# Designing a minibinder for a sigma-70 region 2 protein

The target was an RNA polymerase sigma-70 region 2 domain-containing protein from Cytophagales.

Target sequence: MQDKIIADIRGGKRDALVKLYKQYRVDFIKWALKSFHCTQQEAEDAYQDTTIAFYENVMKGRVNQLNCSIKTYLFAIGKNILLSSAKKKSNKTADLDNVREVIDEALLVYEKIALTEQQTNILSAIESLGEPCQTILKLYYYDRLSIKKIVEQLDYKSENVVKVQKNRCMKRLRTNLEKKGLKEDLR

Starting binder sequence: MSDKKEKKEKLKQMLKPLEEQIEELKDFIESIDEGNPEIKPEIEKEARILEYLYNIFKELYENF

Computed backbone of the complex, before any changes:
């Protein structure tokens, strides 16, 4: 469904963009007014700029497959625009160059919601450790389980066995990152 | 001679941008009102993955 909407917009079907614009306007304006202490006009301007930034990302091919809903993506763009507008409002009037800078900064907010290529590569390095390391590291660092609960959940003999295994997993991860990800992925 | 020191410094340099990204996503989560319940889980998932990476890198840095 949302892939069809993006494809329609990219194909130049203008009624798809108008429909999208109308669909989220009320929710966006309400959110902006509540969360950013902006005026009605500022919320309206931000929504217009958000829609333009979304359209430009679609046309540039940056939005081929979203990892989140279109609504979430629009609100992420809008958050950056509203924050940037508050910052520049203090001493400057909007002009064409200023508006372009705000839109360019808003486009970068999408990347903060999605994992970077570097972050994805590092996650792949963790996955490449295999079992039991994948499970132990996920339970401990992602799920934030205590060593005691990991012992119970994985049926290990003792907390010390889990600690030794975790330390071995971390050593292997360090080695993998030094060989592959850390050098190339920090560009 | 100081390859280990350089790699430790790279880990440290990665921690601050991750910390800032996590904080920005948490601020975004806090800005979402009850009328937009579908947005929070998507952002919370991304913030959680970043916290996972941060916790691992912090452990690697402190024990390097």
């Amino acid at each position: 469904m949302q892939d069809k909407i993006i494809a329609d917009i990219r194909g130049g079907k203008r009624d798809a963009l108008v429909k999208l614009y109308k669909q989220y306007r009320v929710d966006f304006i309400k959110w902006a007014l509540k969360s950013f202490h902006c005026t009605q006009q500022e919320a309206e301007d931000a929504y217009q700029d958000t829609t333009i930034a979304f359209y430009e990302n679609v046309m540039k091919g940056r939005v081929n497959q979203l990892n989140c809903s279109i609504k979430t993506y629009l609100f992420a763009i809008g958050k950056n625009i509203l924050l940037s507008s508050a910052k520049k409002k203090s001493n400057k009037t909007a002009d064409l160059d200023n508006v372009r800078e705000v839109i360019d900064e808003a486009l970068l907010v999408y990347e903060k919601i999605a994992l970077t290529e570097q972050q994805t590569n590092i996650l792949s390095a963790i996955e490449s450790l295999g079992e039991p390391c994948q499970t132990i590291l996920k339970l401990y660092y992602y799920d934030r389980l205590s060593i005691k609960k990991i012992v119970e959940q994985l049926d290990y003999k003792s907390e010390n066995v889990v600690k030794v295994q975790k330390n071995r997993c971390m050593k292997r991860l360090r080695t993998n990152l030094e060989k592959k990800g850390l050098k190339e992925d920090l560009r | 001679m100081s390859d280990k020191k350089e790699k430790k410094e790279k880990l440290k340099q990665m921690l601050k941008p991750l910390e800032e990204q996590i904080e920005e996503l948490k601020d975004f989560i806090e800005s979402i009102d009850e009328g937009n319940p579908e947005i929070k889980p998507e952002i919370e998932k991304e913030a959680r993955i970043l916290e996972y990476l941060y916790n691992i890198f912090k452990e690697l840095y402190e024990n390097f």

All structures and effects on binding described here were computed predictions, not laboratory measurements.

## Along the binder's two helices

The first mutant was L11F+L53E. Binder L11 had no steady target contact, while L53, in helix 2, rested against target Q119, I122 and L123. This mutant was predicted to be a far weaker binder than the starting design and was dropped. It could not be placed reliably on the target. Burying a carboxylate among nonpolar side chains was a plausible cause, although L53E was not tested alone.

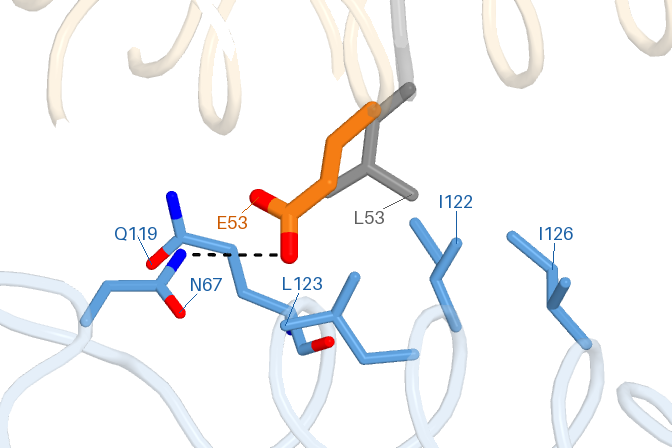
L53E near target Q119, I122 and L123, with the old side chain gray, the new one orange and target residues blue. Each close-up shows one of several predicted models, with close polar atoms joined by dashes; a bond that most other predictions lack is treated as absent in the text.

E46M replaced a helix 2 glutamate that only grazed target I113, A114 and L115. In predicted binding it was an improvement, and it became the best design so far. The methionine settled against target N67, I113 and A114, although binder L50 lost target L115. A flexible, uncharged side chain probably suited this largely nonpolar patch better.

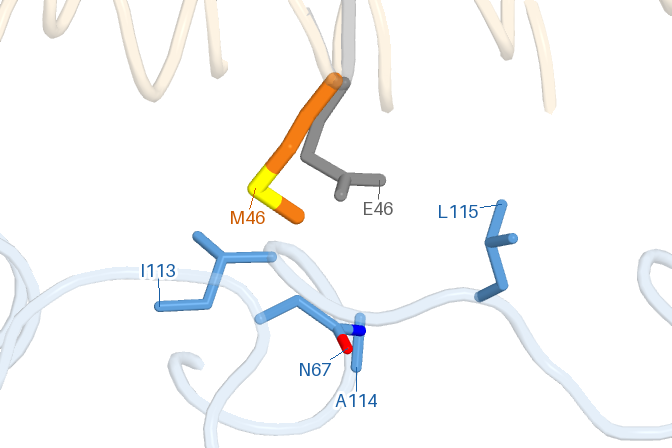
E46M beside target N67, I113, A114 and L115.

L25W+I56M+F57W changed three nonpolar contacts: L25 with target I113, I56 with target I126 and Y141, and F57 with target I122. Together, the substitutions were predicted to disfavor binding and were not kept. Those contacts survived, and the new residues also reached the target's K112 backbone, M170 and L177, respectively. The contacts did not explain the decline.

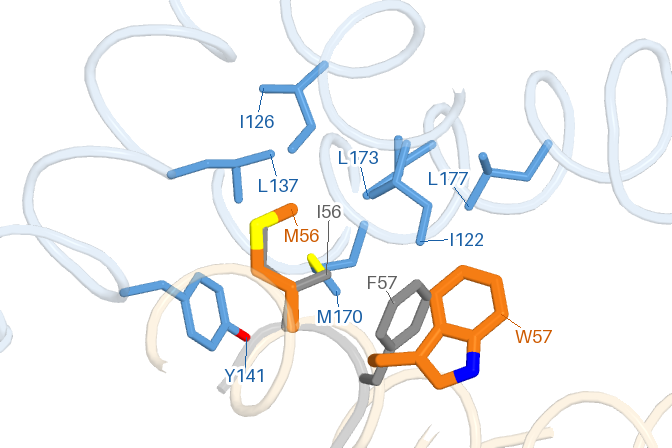
I56M+F57W among target I122, I126, Y141, M170 and L177.

## The ends of the binder and the loop region

In L11Y+E24Q+L60F, the original L11 had no steady partner, E24 formed a salt bridge with target K112, and L60 touched target M170 and R174. The mutant was modelled as a stronger binder than the best design so far, and all three substitutions were carried forward. Y11 met target R174 and L182 and hydrogen-bonded to E178, F60 added target L173, and Q24 lost the salt bridge. The rings may have covered this surface more fully, but no single substitution could be credited.

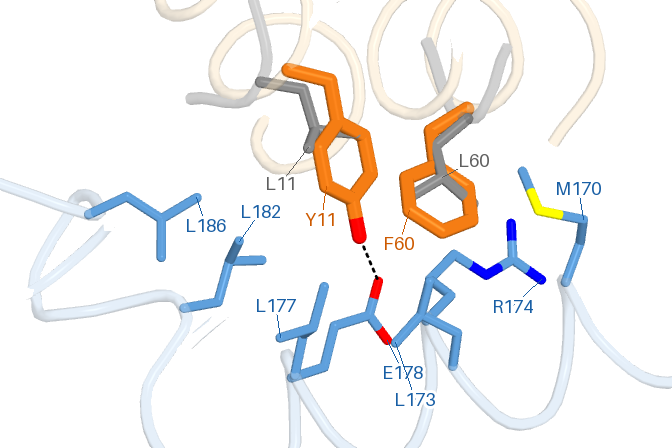
L11Y+L60F near target M170, L173, R174, E178 and L182.

F28Y+E38M+F60D altered F28, which lay against target F75, A76 and K79; E38, which paired with target K71; and F60, on target M170, L173 and R174. In computed binding it was a large step backward and was discarded. The binder shifted, taking Y28 to target V109 and K112 and M38 to target F75. D60 formed a salt bridge with target R174 but lost L173, perhaps a poor exchange for nonpolar packing.

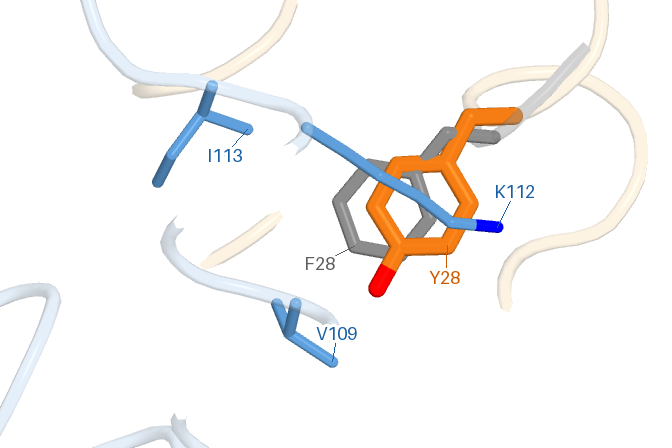
F28Y with target V109, K112 and I113.

R48Q+Y52R changed two helix 2 residues. R48 hydrogen-bonded to the backbone of target Y142, and Y52 nestled among target L123, I126, K138, Y141 and Y142. The pair was predicted to disfavor binding strongly and was dropped. Q48 still hydrogen-bonded to target Y142, but R52 kept only target K138 and Y142. A charge probably fitted poorly in this mostly hydrophobic site, though R48Q may have contributed.

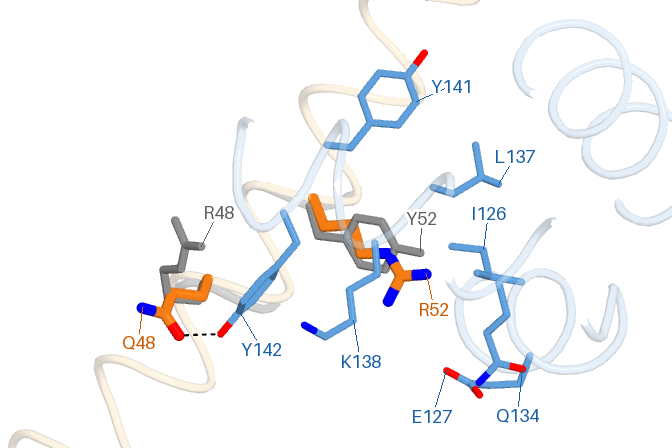
R48Q+Y52R near target I126, K138, Y141 and Y142.

Y11M+S31L+D33W replaced the tyrosine bonded to target E178, a serine whose backbone bonded to target W31 and S35, and a loop aspartate touching target W31 and K34. It was predicted to bind far more weakly than the best design so far, which stayed. L31 preserved its contacts and W33 added target K30, but M11 had no steady partner. Salt bridges from binder K7 to target E178 and binder E34 to target K34 also vanished, so several losses may have accumulated.

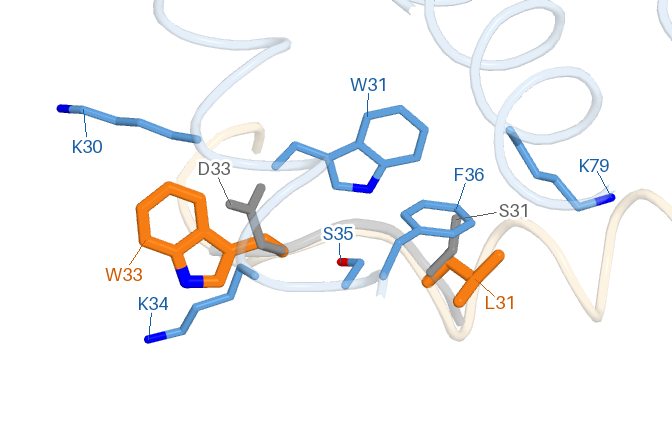
S31L+D33W beside target K30, W31, K34 and S35.

Y11F+E38I removed the hydroxyl of the tyrosine bonded to target E178 and the carboxylate paired with target K71. For modelled binding this was a major setback, and neither substitution was kept. In a shifted pose, F11 touched target R174 and L186, I38 touched target F75, and binder F28 left target F75 and A76. Either polar interaction may have helped position the binder.

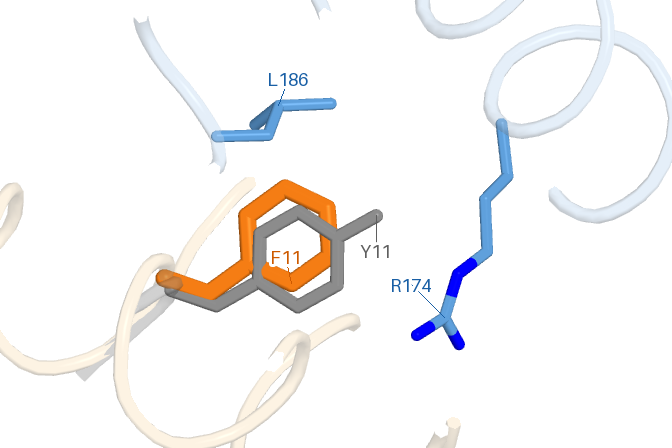
Y11F with target R174 and L186.

## Around target Y141

Y52M exchanged the ring lying among target L123, I126, K138, Y141 and Y142 for a flexible chain. Taken on its own, it appeared binding-neutral in the prediction, and tyrosine was retained. M52 reached only target Y141 and Y142, while binder I49 picked up target Y142. Evidently the ring was dispensable, so fewer contacts alone were unlikely to explain the earlier result with arginine.

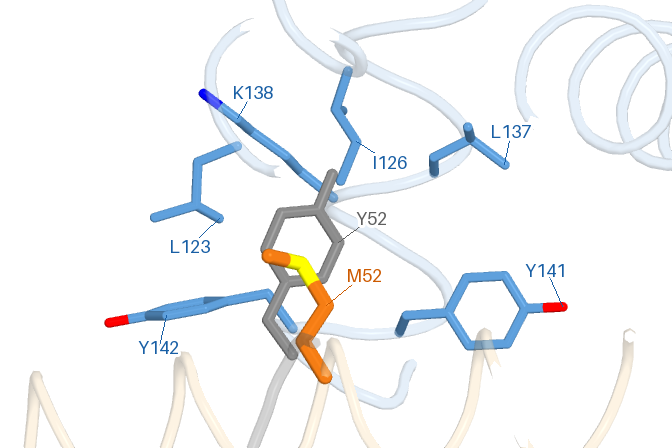
Y52M among target L123, I126, K138, Y141 and Y142.

P17I+E59D changed a helix 1 proline with no steady contact and a glutamate that touched target Y141 and M170 and paired with K166. This mutant was predicted to bind more strongly and became the best design so far. D59 kept those interactions and added a hydrogen bond to target Y141, while I17 just brushed target Q119. Binder M14 gained target Q118 and Q119, whereas binder Y11 lost target R174 and its bond to E178. The new hydrogen bond, a more regular helix without proline, or both may have helped.

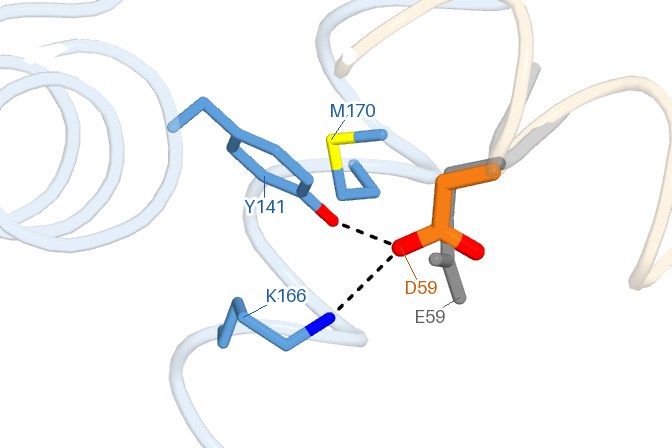
E59D beside target Y141, K166 and M170.

## The target's S69 loop and C-terminal tail

In K10I+M14Q+E42Q, K10 had touched target L186, M14 had touched target Q118 and Q119, and E42 had hydrogen-bonded to target S69 and T72. In predicted binding the mutant was a step backward and was set aside. Q42 preserved the hydrogen bonds, I10 met target L182, K183 and E184, and Q14 bonded to target D185. These tail contacts may not have offset the packing lost by binder I49 on target L115 and binder Y52 on target L123.

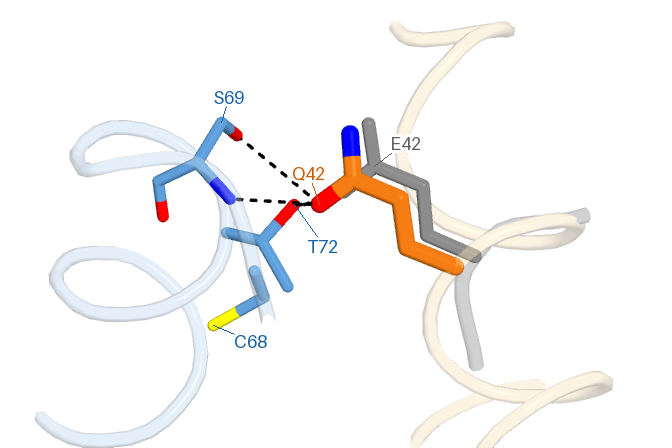
E42Q near target C68, S69 and T72.

D27R+E42K+R48F replaced D27, which skimmed target K79; E42, bonded to target S69 and T72; and R48, now touching target Y142 and paired with D143. The combination was computed to disfavor binding and was not adopted. The binder moved, bringing R27 to target R14 and D15. K42 had no steady contact, and F48 kept only target Y142. Reversing the charge at position 42 may have released an anchor, though its effect was not isolated.

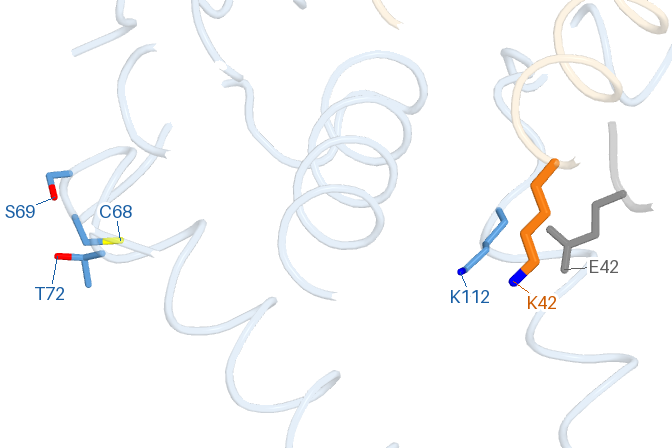
E42K with target C68, S69, T72 and K112.

E6N+Q13T concerned two helix 1 residues: E6 had no steady contact, and Q13 only grazed target L186. Predicted binding was about the same as for the best design so far, which stayed unchanged. Neither new residue engaged the target steadily, as might be expected at peripheral positions. Binder Y11 regained target R174 and E178 without evident benefit.

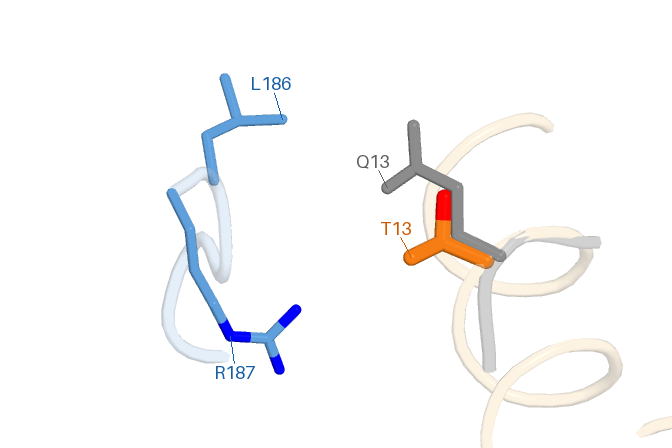
Q13T near target L186 and R187.

## The central hydrophobic patch and its flanks

I49L changed the branching of a helix 2 side chain resting on target L115 and L123. In modelled binding it was neither a clear gain nor a loss, and isoleucine stayed. L49 kept only target L123, while binder I56 gained target I126. The site apparently tolerated either nonpolar shape.

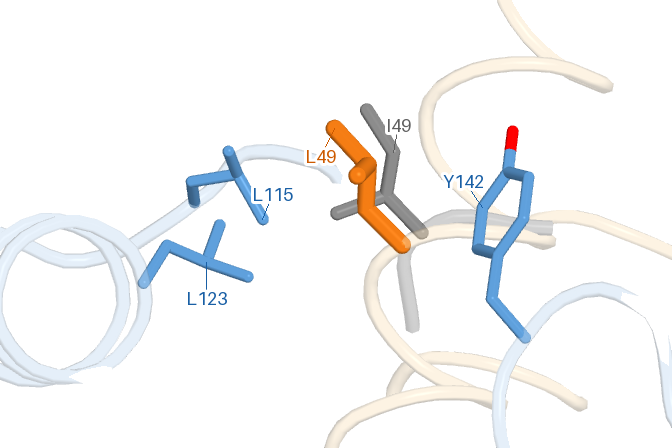
I49L beside target L115, L123 and Y142.

Q21S+E38T+N55I altered three polar contacts: Q21 with target Q119 and the A114 backbone, E38 with target K71, and N55 with the backbone of target Y141. Together they were predicted to disfavor binding severely and were discarded. No dependable bound arrangement emerged, so new contacts could not be assigned. Disturbing several orienting interactions at once was a possible cause.

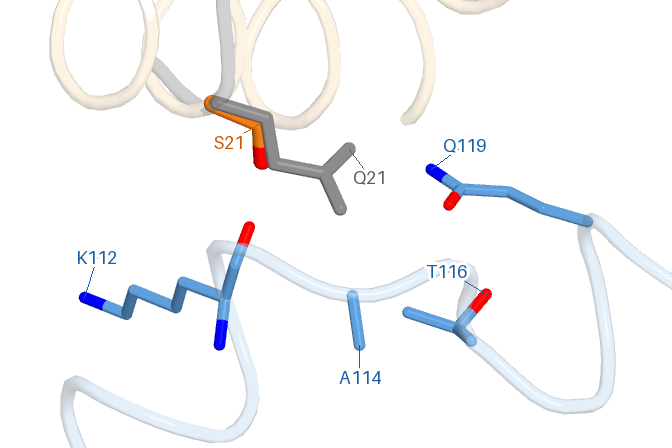
Q21S near target K112, A114, T116 and Q119.

I39Y+R48M+F60E replaced I39, against target K71, T72 and F75; R48, against target Y142 and D143; and F60, against target M170, L173, R174 and L177. The mutant was predicted to be a far weaker binder and was dropped. The pose shifted, with Y39 keeping only target F75 and M48 only target Y142. E60 paired with target R174 but lost L173 and L177. As with F60D, an acid seemed a poor replacement for the ring, although both came with other substitutions.

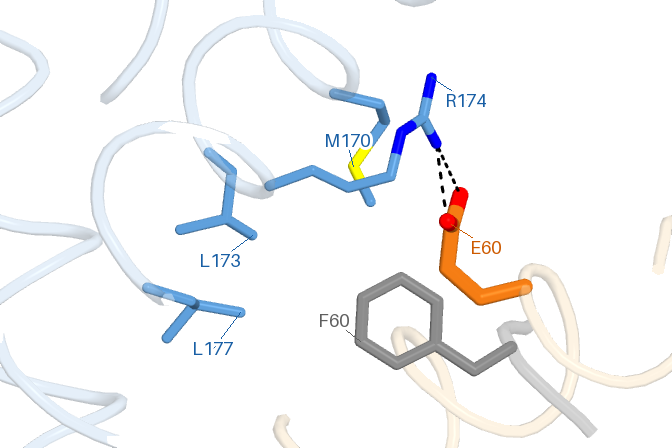
F60E among target M170, L173, R174 and L177.

## The whole interface

The best design overall carried L11Y+P17I+E24Q+E46M+E59D+L60F. It was predicted to bind far better than the starting design, with a confidently modelled interface.

Final binder sequence: MSDKKEKKEKYKQMLKILEEQIEQLKDFIESIDEGNPEIKPEIEKMARILEYLYNIFKDFYENF

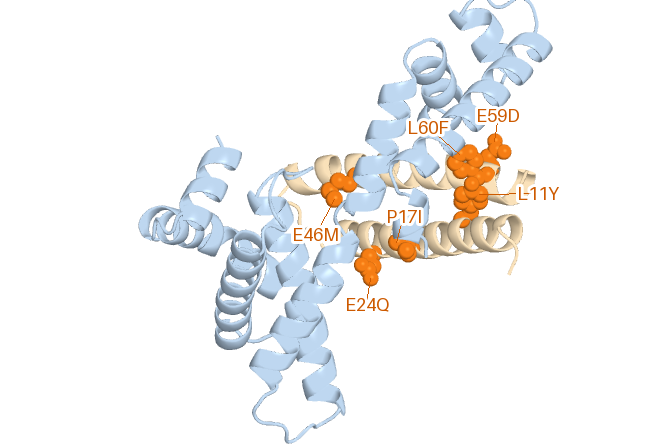
The final complex, with the target pale blue, the binder pale orange and side chains that differ from the start as orange spheres.

The predictions favored a long nonpolar face on helix 2. Binder M46, the only substitution to improve predicted binding alone, ended up against target N67 and C68. Binder I49, L53 and F57 covered target L115, I122 and L123, while binder Y52, I56 and F60 extended the surface across target Y141, M170 and L173. Leucine was tolerated at position 49 and methionine at 52. Near the loop, binder F28 and I39 both lay against target F75.

The favored design also kept polar partners around this face: binder Q21 for target Q119, E38 for target K71, E42 for target S69 and T72, R48 for target D143, and N55 and D59 for target Y141, with D59 also pairing with target K166.

The predictions argued against charges at binder positions 52, 53 and 60, against replacing E38, E42 or R48, and against adding bulk merely to gain contacts. These cautions all came from mutants with several substitutions, so each remained an inference.